User: My target is an EthD domain-containing protein from Actinomycetota: MPKGVMVIQTSPSDPSREDEFNEWYSNTHLPEVCEVPGIVAARRYRVLDDTDPARHSYLAIYELEADDLTATLKELRARTASGQIGLSDTLRLDPPPSIAIYELLE

My starting nanobody is: QVQLVETGGGLVQAGGSLRLSCAASGNDFIIYAMGWYRQAPGKQRELVAAIDFYNMINYADSVQGRFTISRDNAKNAVYLQMNSLTPEDTAVYFCNAKAVPRGRGPENYAYWGQGTQVTVSS

This is the structural model for those sequences.
């Protein structure tokens, strides 16, 4: 079965709202993304070595596992386009979130 | 409130190209996804192409490979390059934006442009 990861880096829009951002991300956003068939788990990380001020403060790694990873990503894109997976104004958009998607080497 | 300004529609021969543009304005909202929908007479409005805050792109199967969506985040603008047009692409094309209020509002909103007519003659 094909496997991969989706690596997303984000930051809060305002340092004073960091707790609100993390609560929204962990309790609302992460579960909504994991409802997409083929996104099976996720973990969140905080930056440990903050030597680059342009670097995002948080990382989410989503584990992908499905017979057709292309279909999984198409469904994710449909939900973000429609607003079924929404946004909090606590998410910083400048600089924008980064996303990278990788297939497991076997 | 978000206002959307669309340009670029018109009449074109089959096999031709058009480029649609849409810019969003609204100081009270964060625009996190933009896209294009279309509606032909007697049909329901359907997604054509959309791009989200991760820059992930969703195309309708019927336009994949012929249409290209792009975005300018600094201008809150979205563009649709339409190539290899056929009469079946004839429709009113609507710009759409997904937005969230700045501050403590919990609701996500959808905003629509006025629509621009695209007509492809055979």
């Amino acid at each position: 079965m094909p496997k991969g990861v989706m690596v997303i880096q984000t930051s809060p829009s305002d340092p004073s709202r960091e707790d609100e951002f993390n609560e929204w991300y962990s309790n609302t956003h992460l579960p909504e993304v994991c409802e997409v068939p083929g996104i099976v788990a996720a973990r969140r990380y905080r930056v440990l070595d903050d030597t680059d001020p342009a670097r995002h403060s948080y990382l989410a790694i989503y584990e992908l596992e499905a017979d057709d990873l292309t279909a999984t990503l198409k469904e994710l894109r449909a939900r973000t386009a429609s607003g079924q997976i929404g946004l909090s104004d606590t998410l910083r958009l400048d600089p924008p979130p980064s996303i990278a998607i990788y297939e497991l080497l076997e | 409130q978000v206002q959307l300004v669309e340009t670029g529609g018109g009449l074109v021969q089959a096999g031709g190209s058009l480029r649609l543009s849409c810019a969003a304005s609204g100081n009270d909202f964060i625009i996190y996804a933009m896209g294009w929908y279309r509606q032909a007479p007697g049909k329901q409005r359907e997604l054509v192409a959309a791009i989200d805050f991760y820059n992930m792109i969703n195309y309708a199967d019927s336009v994949q490979g012929r249409f290209t969506i792009s975005r300018d985040n600094a201008k809150n603008a979205v563009y649709l390059q339409m190539n290899s047009l056929t009469p079946e692409d004839t429709a009113v094309y609507f710009c759409n934006a997904k937005a969230v209020p700045r501050g403590r509002g919990p609701e996500n909103y959808a905003y629509w442009g006025q629509g621009t007519q695209v007509t492809v003659s055979s």

Where do they meet?

Advisor: All structures and binding effects here are computed, not measured. With each chain numbered sequentially, the binder's CDR2 meets the target helix around Lys74 to Ser82 and a hydrophobic patch including Leu87 and Pro97. CDR1 and CDR3 meet the target loop around Gly83 to Asp89.

User: How do arginine in place of Tyr54 and aspartate in place of Asn58 affect the binder's recognition of the target?

Advisor: Predicted recognition suffers. Tyr54 originally touches target Ile8, Pro97 and Ile99 and hydrogen-bonds to His29, while binder Asn58 meets target Arg77. The variant cannot be placed reliably, and neither change can be blamed alone.

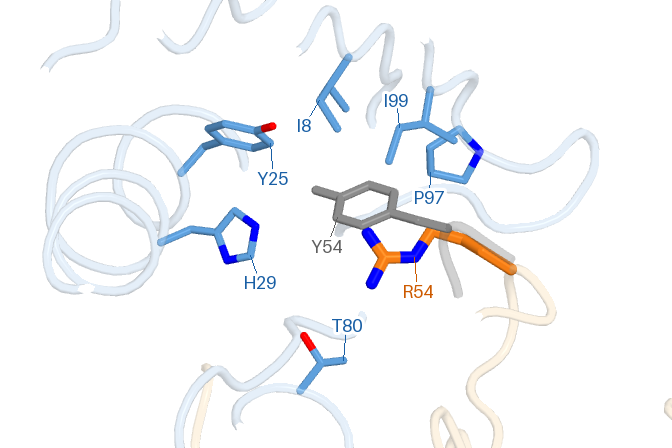
Arginine (orange) in place of Tyr54 (gray), with target residues including His29, Pro97 and Ile99 (blue). Here and below, any dashes link polar atoms that lie close in one sampled model; the discussion ignores those that don't recur across predictions.

User: How's binding affected by leucine in place of Ile31 and glutamate in place of Tyr59?

Advisor: Very negatively, in the prediction. Ile31 grazes target Leu93, and Tyr59's backbone hydrogen-bonds to target Lys74. No dependable arrangement emerges afterward, leaving the cause unclear.

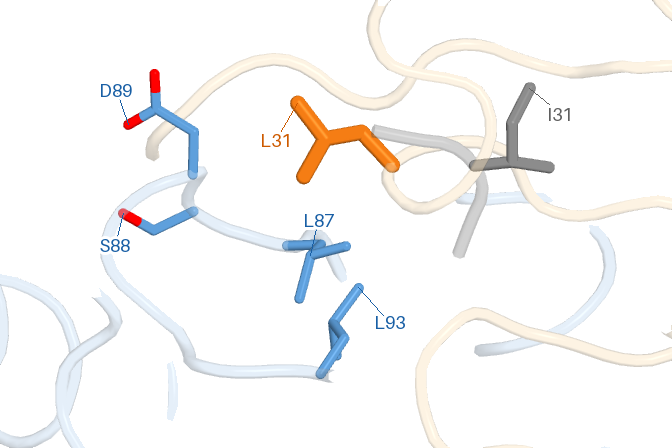
Leucine in place of Ile31, with target Leu87, Asp89 and Leu93.

User: Do phenylalanine in place of Tyr32 and leucine in place of Ile57 make a better binder?

Advisor: No, it is predicted to be much the same. The ring keeps target Leu87 and adds Gly83 and Gly86, and Leu57's backbone bonds to target Arg77, without evident benefit. The starting design remains the parent sequence.

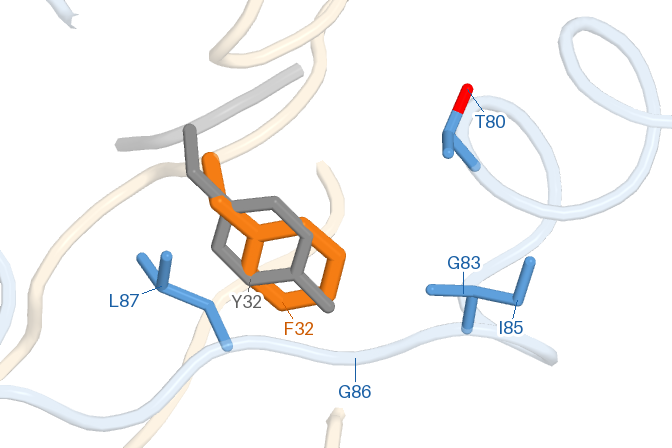
Phenylalanine in place of Tyr32, with target Gly83, Gly86 and Leu87.

User: Is phenylalanine in place of Asn58 better, worse or the same?

Advisor: Better, as modelled. Asparagine rests only on target Arg77, whereas phenylalanine spans Lys74, Arg77 and Ala78. Lysine and arginine have long hydrocarbon stems, which probably suit the ring. This becomes the parent sequence.

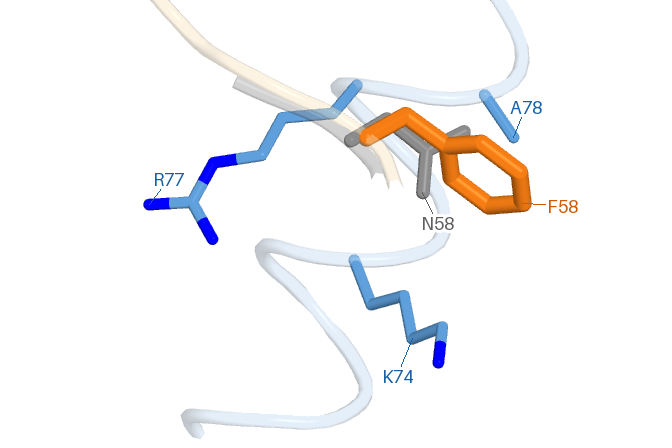
Phenylalanine in place of Asn58, with target Lys74, Arg77 and Ala78.

User: Will leucine in place of Ala33 and arginine in place of Asn108 let the binder engage more strongly?

Advisor: No, far weaker engagement is predicted. Ala33 brushes target Thr80, and Asn108 hydrogen-bonds to target Leu87's backbone. Either larger replacement might crowd the interface, but there is no trustworthy complex to inspect.

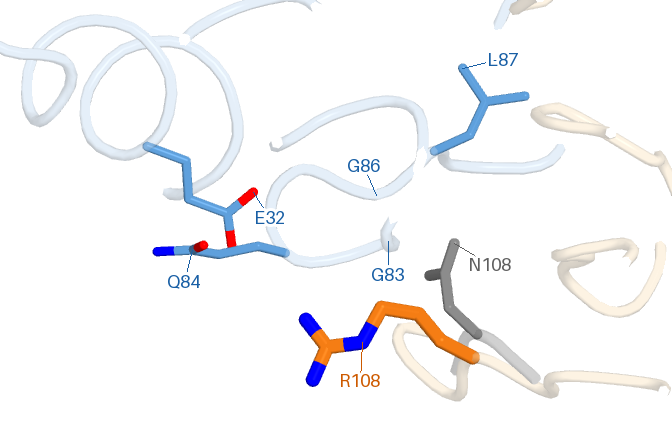
Arginine in place of Asn108, overlaid on the earlier pose, with target Gly86 and Leu87.

User: Does asparagine in place of Asp52 leave binding intact?

Advisor: Yes, and predicted binding improves. Aspartate touches and hydrogen-bonds to target Thr80; asparagine bonds to that residue's backbone and rests against Ala81. A neutral amide may be easier to bury here. Binder Tyr32 also gains a bond to target Gly83's backbone, and binder Ala33 meets target Ser82, although some CDR2 packing disappears. The change is kept.

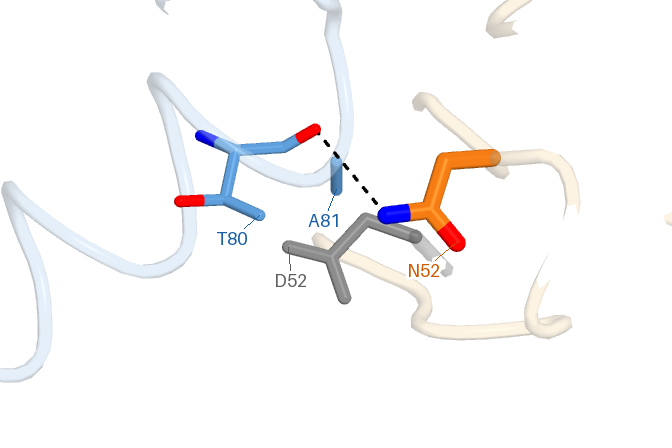
Asparagine in place of Asp52, with target Thr80 and Ala81.

User: What do leucine in place of Ile57 and serine in place of Pro106 do for recognition?

Advisor: Predicted recognition improves, and both join the parent sequence. Position 57 keeps its backbone bond to target Arg77. Serine retains proline's contact with target Trp24 and adds a hydrogen bond to Ser88, while binder Gly105 gains bonds to target Asp89. That suggests a better-seated CDR3, though this trial isolates neither change.

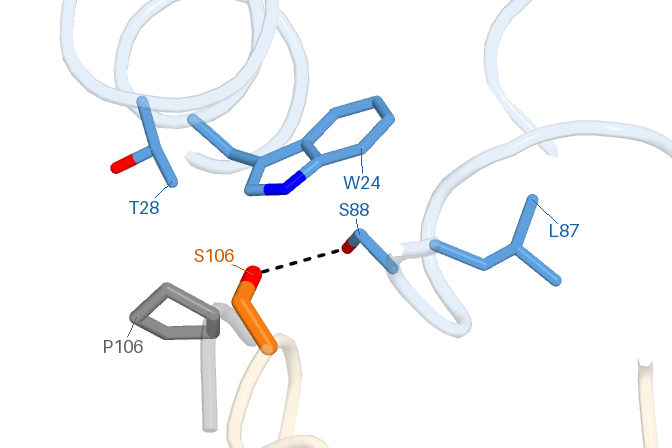
Serine in place of Pro106, with target Trp24 and Ser88.

User: How's binding affected by phenylalanine in place of Tyr32 alone?

Advisor: Hardly at all, in the prediction. The hydrogen bond to target Gly83 goes, but the ring still covers Gly83, Gly86 and Leu87, so the hydroxyl seems dispensable. The parent sequence keeps tyrosine.

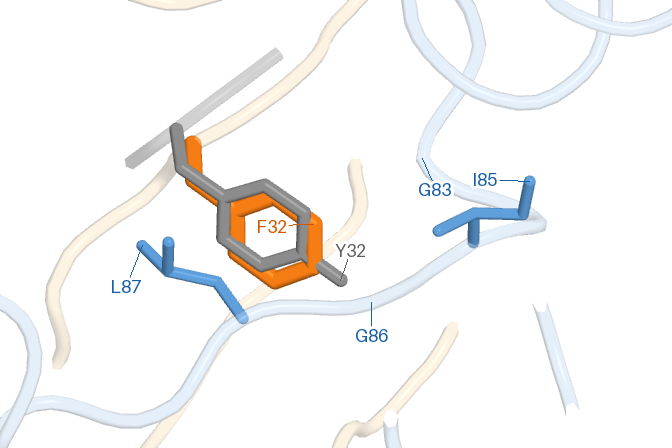
Phenylalanine in place of Tyr32, with target Gly83, Ile85, Gly86 and Leu87.

User: Does tyrosine in place of Phe53 make a better binder?

Advisor: No, predicted binding is similar. Phenylalanine touches target Leu87, Leu93 and Pro97, and tyrosine keeps only Leu93. Either ring appears acceptable, and phenylalanine stays.

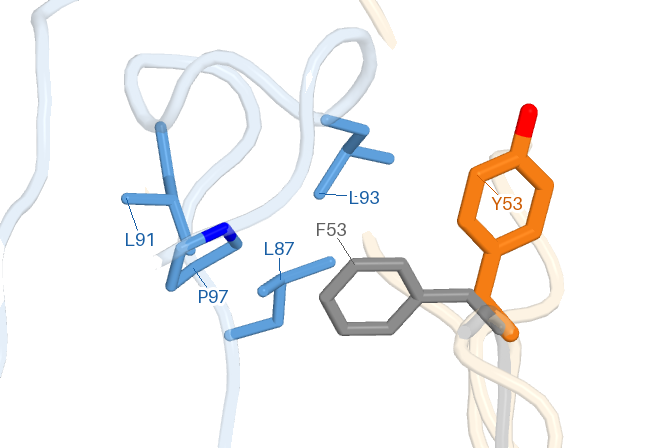
Tyrosine in place of Phe53, with target Leu87, Leu93 and Pro97.

User: Is glycine in place of Arg102 better, worse or the same as the parent sequence?

Advisor: Worse, as computed. Arginine only skims target Asp89, and glycine has no lasting contact. Binder Val100 loses target Ser88 and Asp89, so added flexibility may unsettle CDR3.

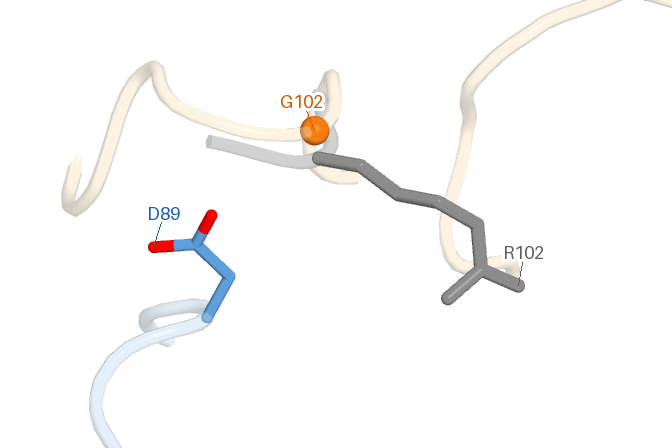
Glycine in place of Arg102, with target Asp89.

User: Will glutamate in place of Phe53 strengthen engagement?

Advisor: No, it is expected to be much weaker. Packing against target Leu87, Leu93 and Pro97 dwindles to glancing contact with the leucines. A charge probably suits this hydrophobic patch poorly.

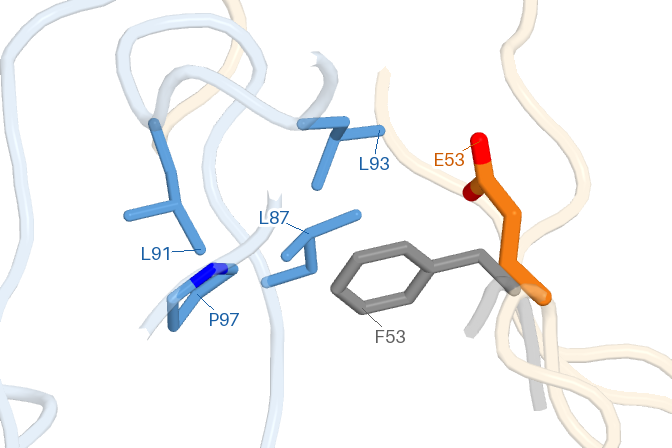
Glutamate in place of Phe53, with target Leu87, Leu93 and Pro97.

User: Does glycine in place of Ala33 leave binding intact?

Advisor: No, it badly impairs predicted binding. This position's contact with target Ser82 vanishes, and binder Tyr32 loses target Gly83 and Gly86. Alanine's methyl may both fill space and steady CDR1.

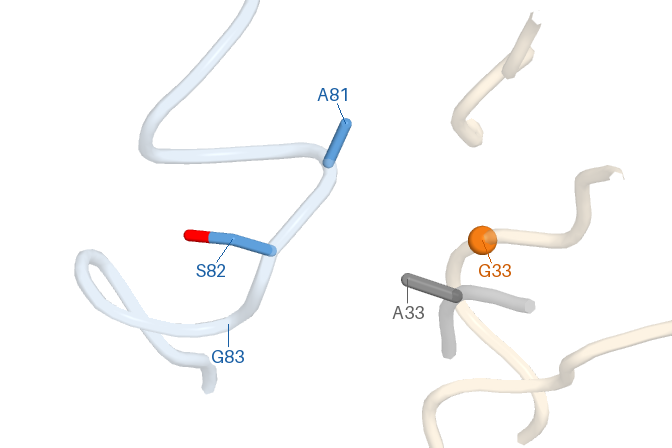
Glycine in place of Ala33, with target Ala81, Ser82 and Gly83.

User: What is the effect on recognition of serine in place of Ala50?

Advisor: Modelled recognition suffers. Alanine nestles against target Ala81 and Ser82; serine hydrogen-bonds to both backbones but packs only against Ser82. Those bonds may not repay the cost of stripping water from a hydroxyl.

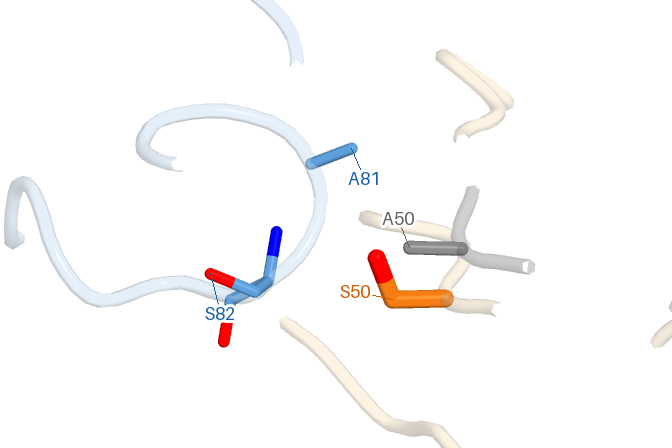
Serine in place of Ala50, with target Ala81 and Ser82.

User: How's binding affected by serine in place of Phe53?

Advisor: Negatively, by prediction. Serine holds none of the ring's contacts with target Leu87, Leu93 and Pro97. With tyrosine tolerated and glutamate very costly, this position seems to favor a large, uncharged side chain.

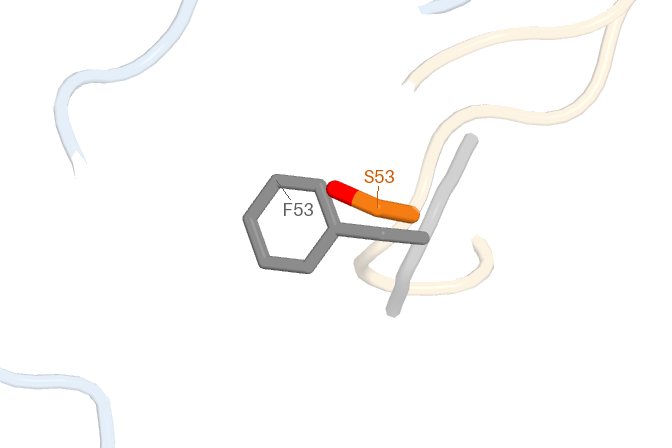
Serine in place of Phe53, with the old binder overlaid on the new pose.

User: Do glutamine in place of Phe58 and threonine in place of Ser106 make a better binder?

Advisor: No, a far worse one is predicted. Glutamine keeps target Ala78 but loses Lys74 and Arg77, while threonine trades target Trp24 and Ser88 for Thr28. The whole binder shifts, and the two effects cannot be separated.

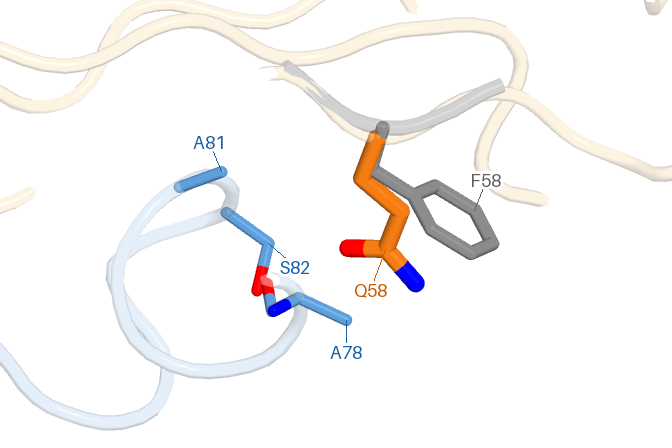
Glutamine in place of Phe58, with the old binder overlaid on the new pose beside target Ala78, Ala81 and Ser82.

User: Is lysine in place of Gly105 better, worse or the same?

Advisor: Worse, as modelled. Lysine reaches target Glu20, but glycine's backbone bonds to target Asp89 are lost. Glycine probably permits the loop shape that those bonds need.

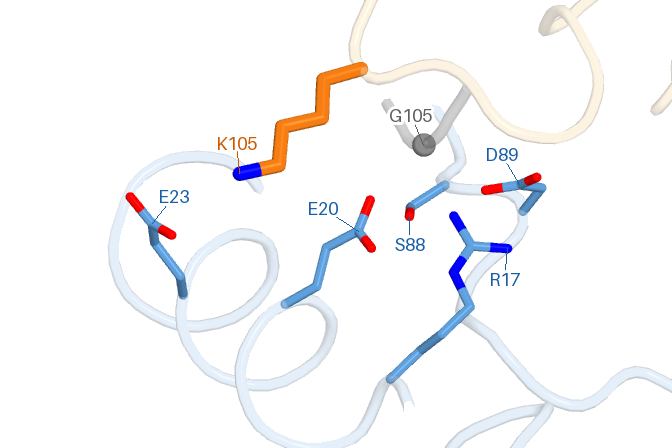
Lysine in place of Gly105, with target Glu20 and Asp89.

User: Will tyrosine in place of Lys98 let the binder engage more strongly?

Advisor: No, far less strongly, in the prediction. Lysine touches target Gly83 and hydrogen-bonds to Ser82's backbone. Tyrosine lies along target Ser82 to Gln84 without that bond, and binder Val100 loses its packing, perhaps because the ring displaces CDR3.

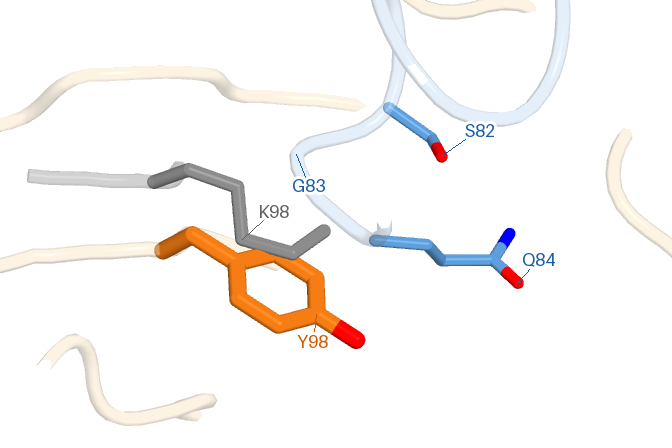
Tyrosine in place of Lys98, with target Ser82, Gly83 and Gln84.

User: Do tryptophan in place of Ile51 and tyrosine in place of Pro101 leave binding intact?

Advisor: No, they impair predicted binding. Position 51 loses a faint contact with target Ala81, and position 101 still only grazes target Asp89. Binder Ile30 and Tyr32 lose contacts, suggesting an indirect effect of either change or both.

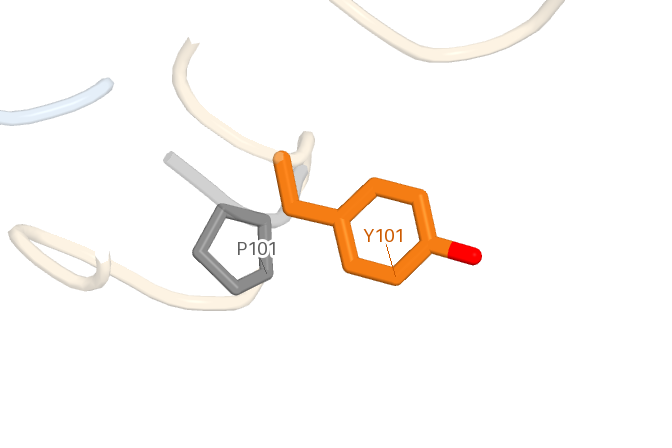
Tyrosine in place of Pro101.

User: How does aspartate in place of Phe58 affect recognition?

Advisor: Predicted recognition suffers greatly. Aspartate forms a salt bridge with target Arg77 but gives up Lys74 and Ala78, and binder Tyr32 and Ala33 lose contacts too. Covering this helix apparently matters more than pairing with its charge.

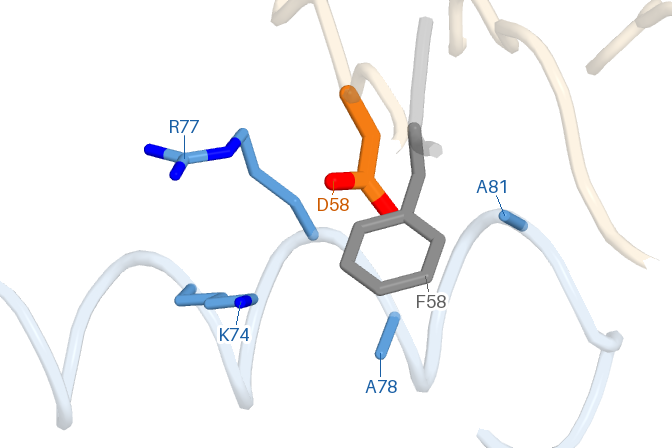
Aspartate in place of Phe58, with target Lys74, Arg77 and Ala78.

User: Which design comes out best overall?

Advisor: The one with asparagine in place of Asp52, leucine in place of Ile57, phenylalanine in place of Asn58 and serine in place of Pro106. It is predicted to bind far better than the start.

Its sequence is: QVQLVETGGGLVQAGGSLRLSCAASGNDFIIYAMGWYRQAPGKQRELVAAINFYNMLFYADSVQGRFTISRDNAKNAVYLQMNSLTPEDTAVYFCNAKAVPRGRGSENYAYWGQGTQVTVSS

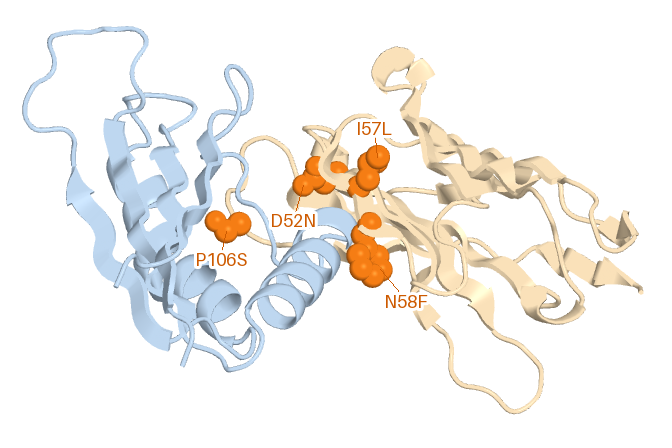
The final complex, with the target pale blue, the binder pale orange and side chains that differ from the start as orange spheres.

User: What does this target want from a binder?

Advisor: The predictions favor aromatic rings at three binder positions: 58 across the target helix at Lys74, Arg77 and Ala78; 53 on target Leu87, Leu93 and Pro97; and 32 over target Gly83, Gly86 and Leu87. Phenylalanine or tyrosine serves at the latter two.

Against target Thr80 to Ser82, they favor alanines at binder positions 33 and 50, a neutral amide at 52 and lysine at 98. In CDR3, they favor a loop that hydrogen-bonds to target Leu87, Ser88 and Asp89, as binder Asn108, Ser106 and Gly105 do.

They disfavor acidic side chains at binder positions 53 and 58, serine at 50 or 53, glycine at 33 or 102, tyrosine at 98 and lysine at 105. An added hydrogen bond or salt bridge is a poor trade in these models when it costs snug packing against the helix.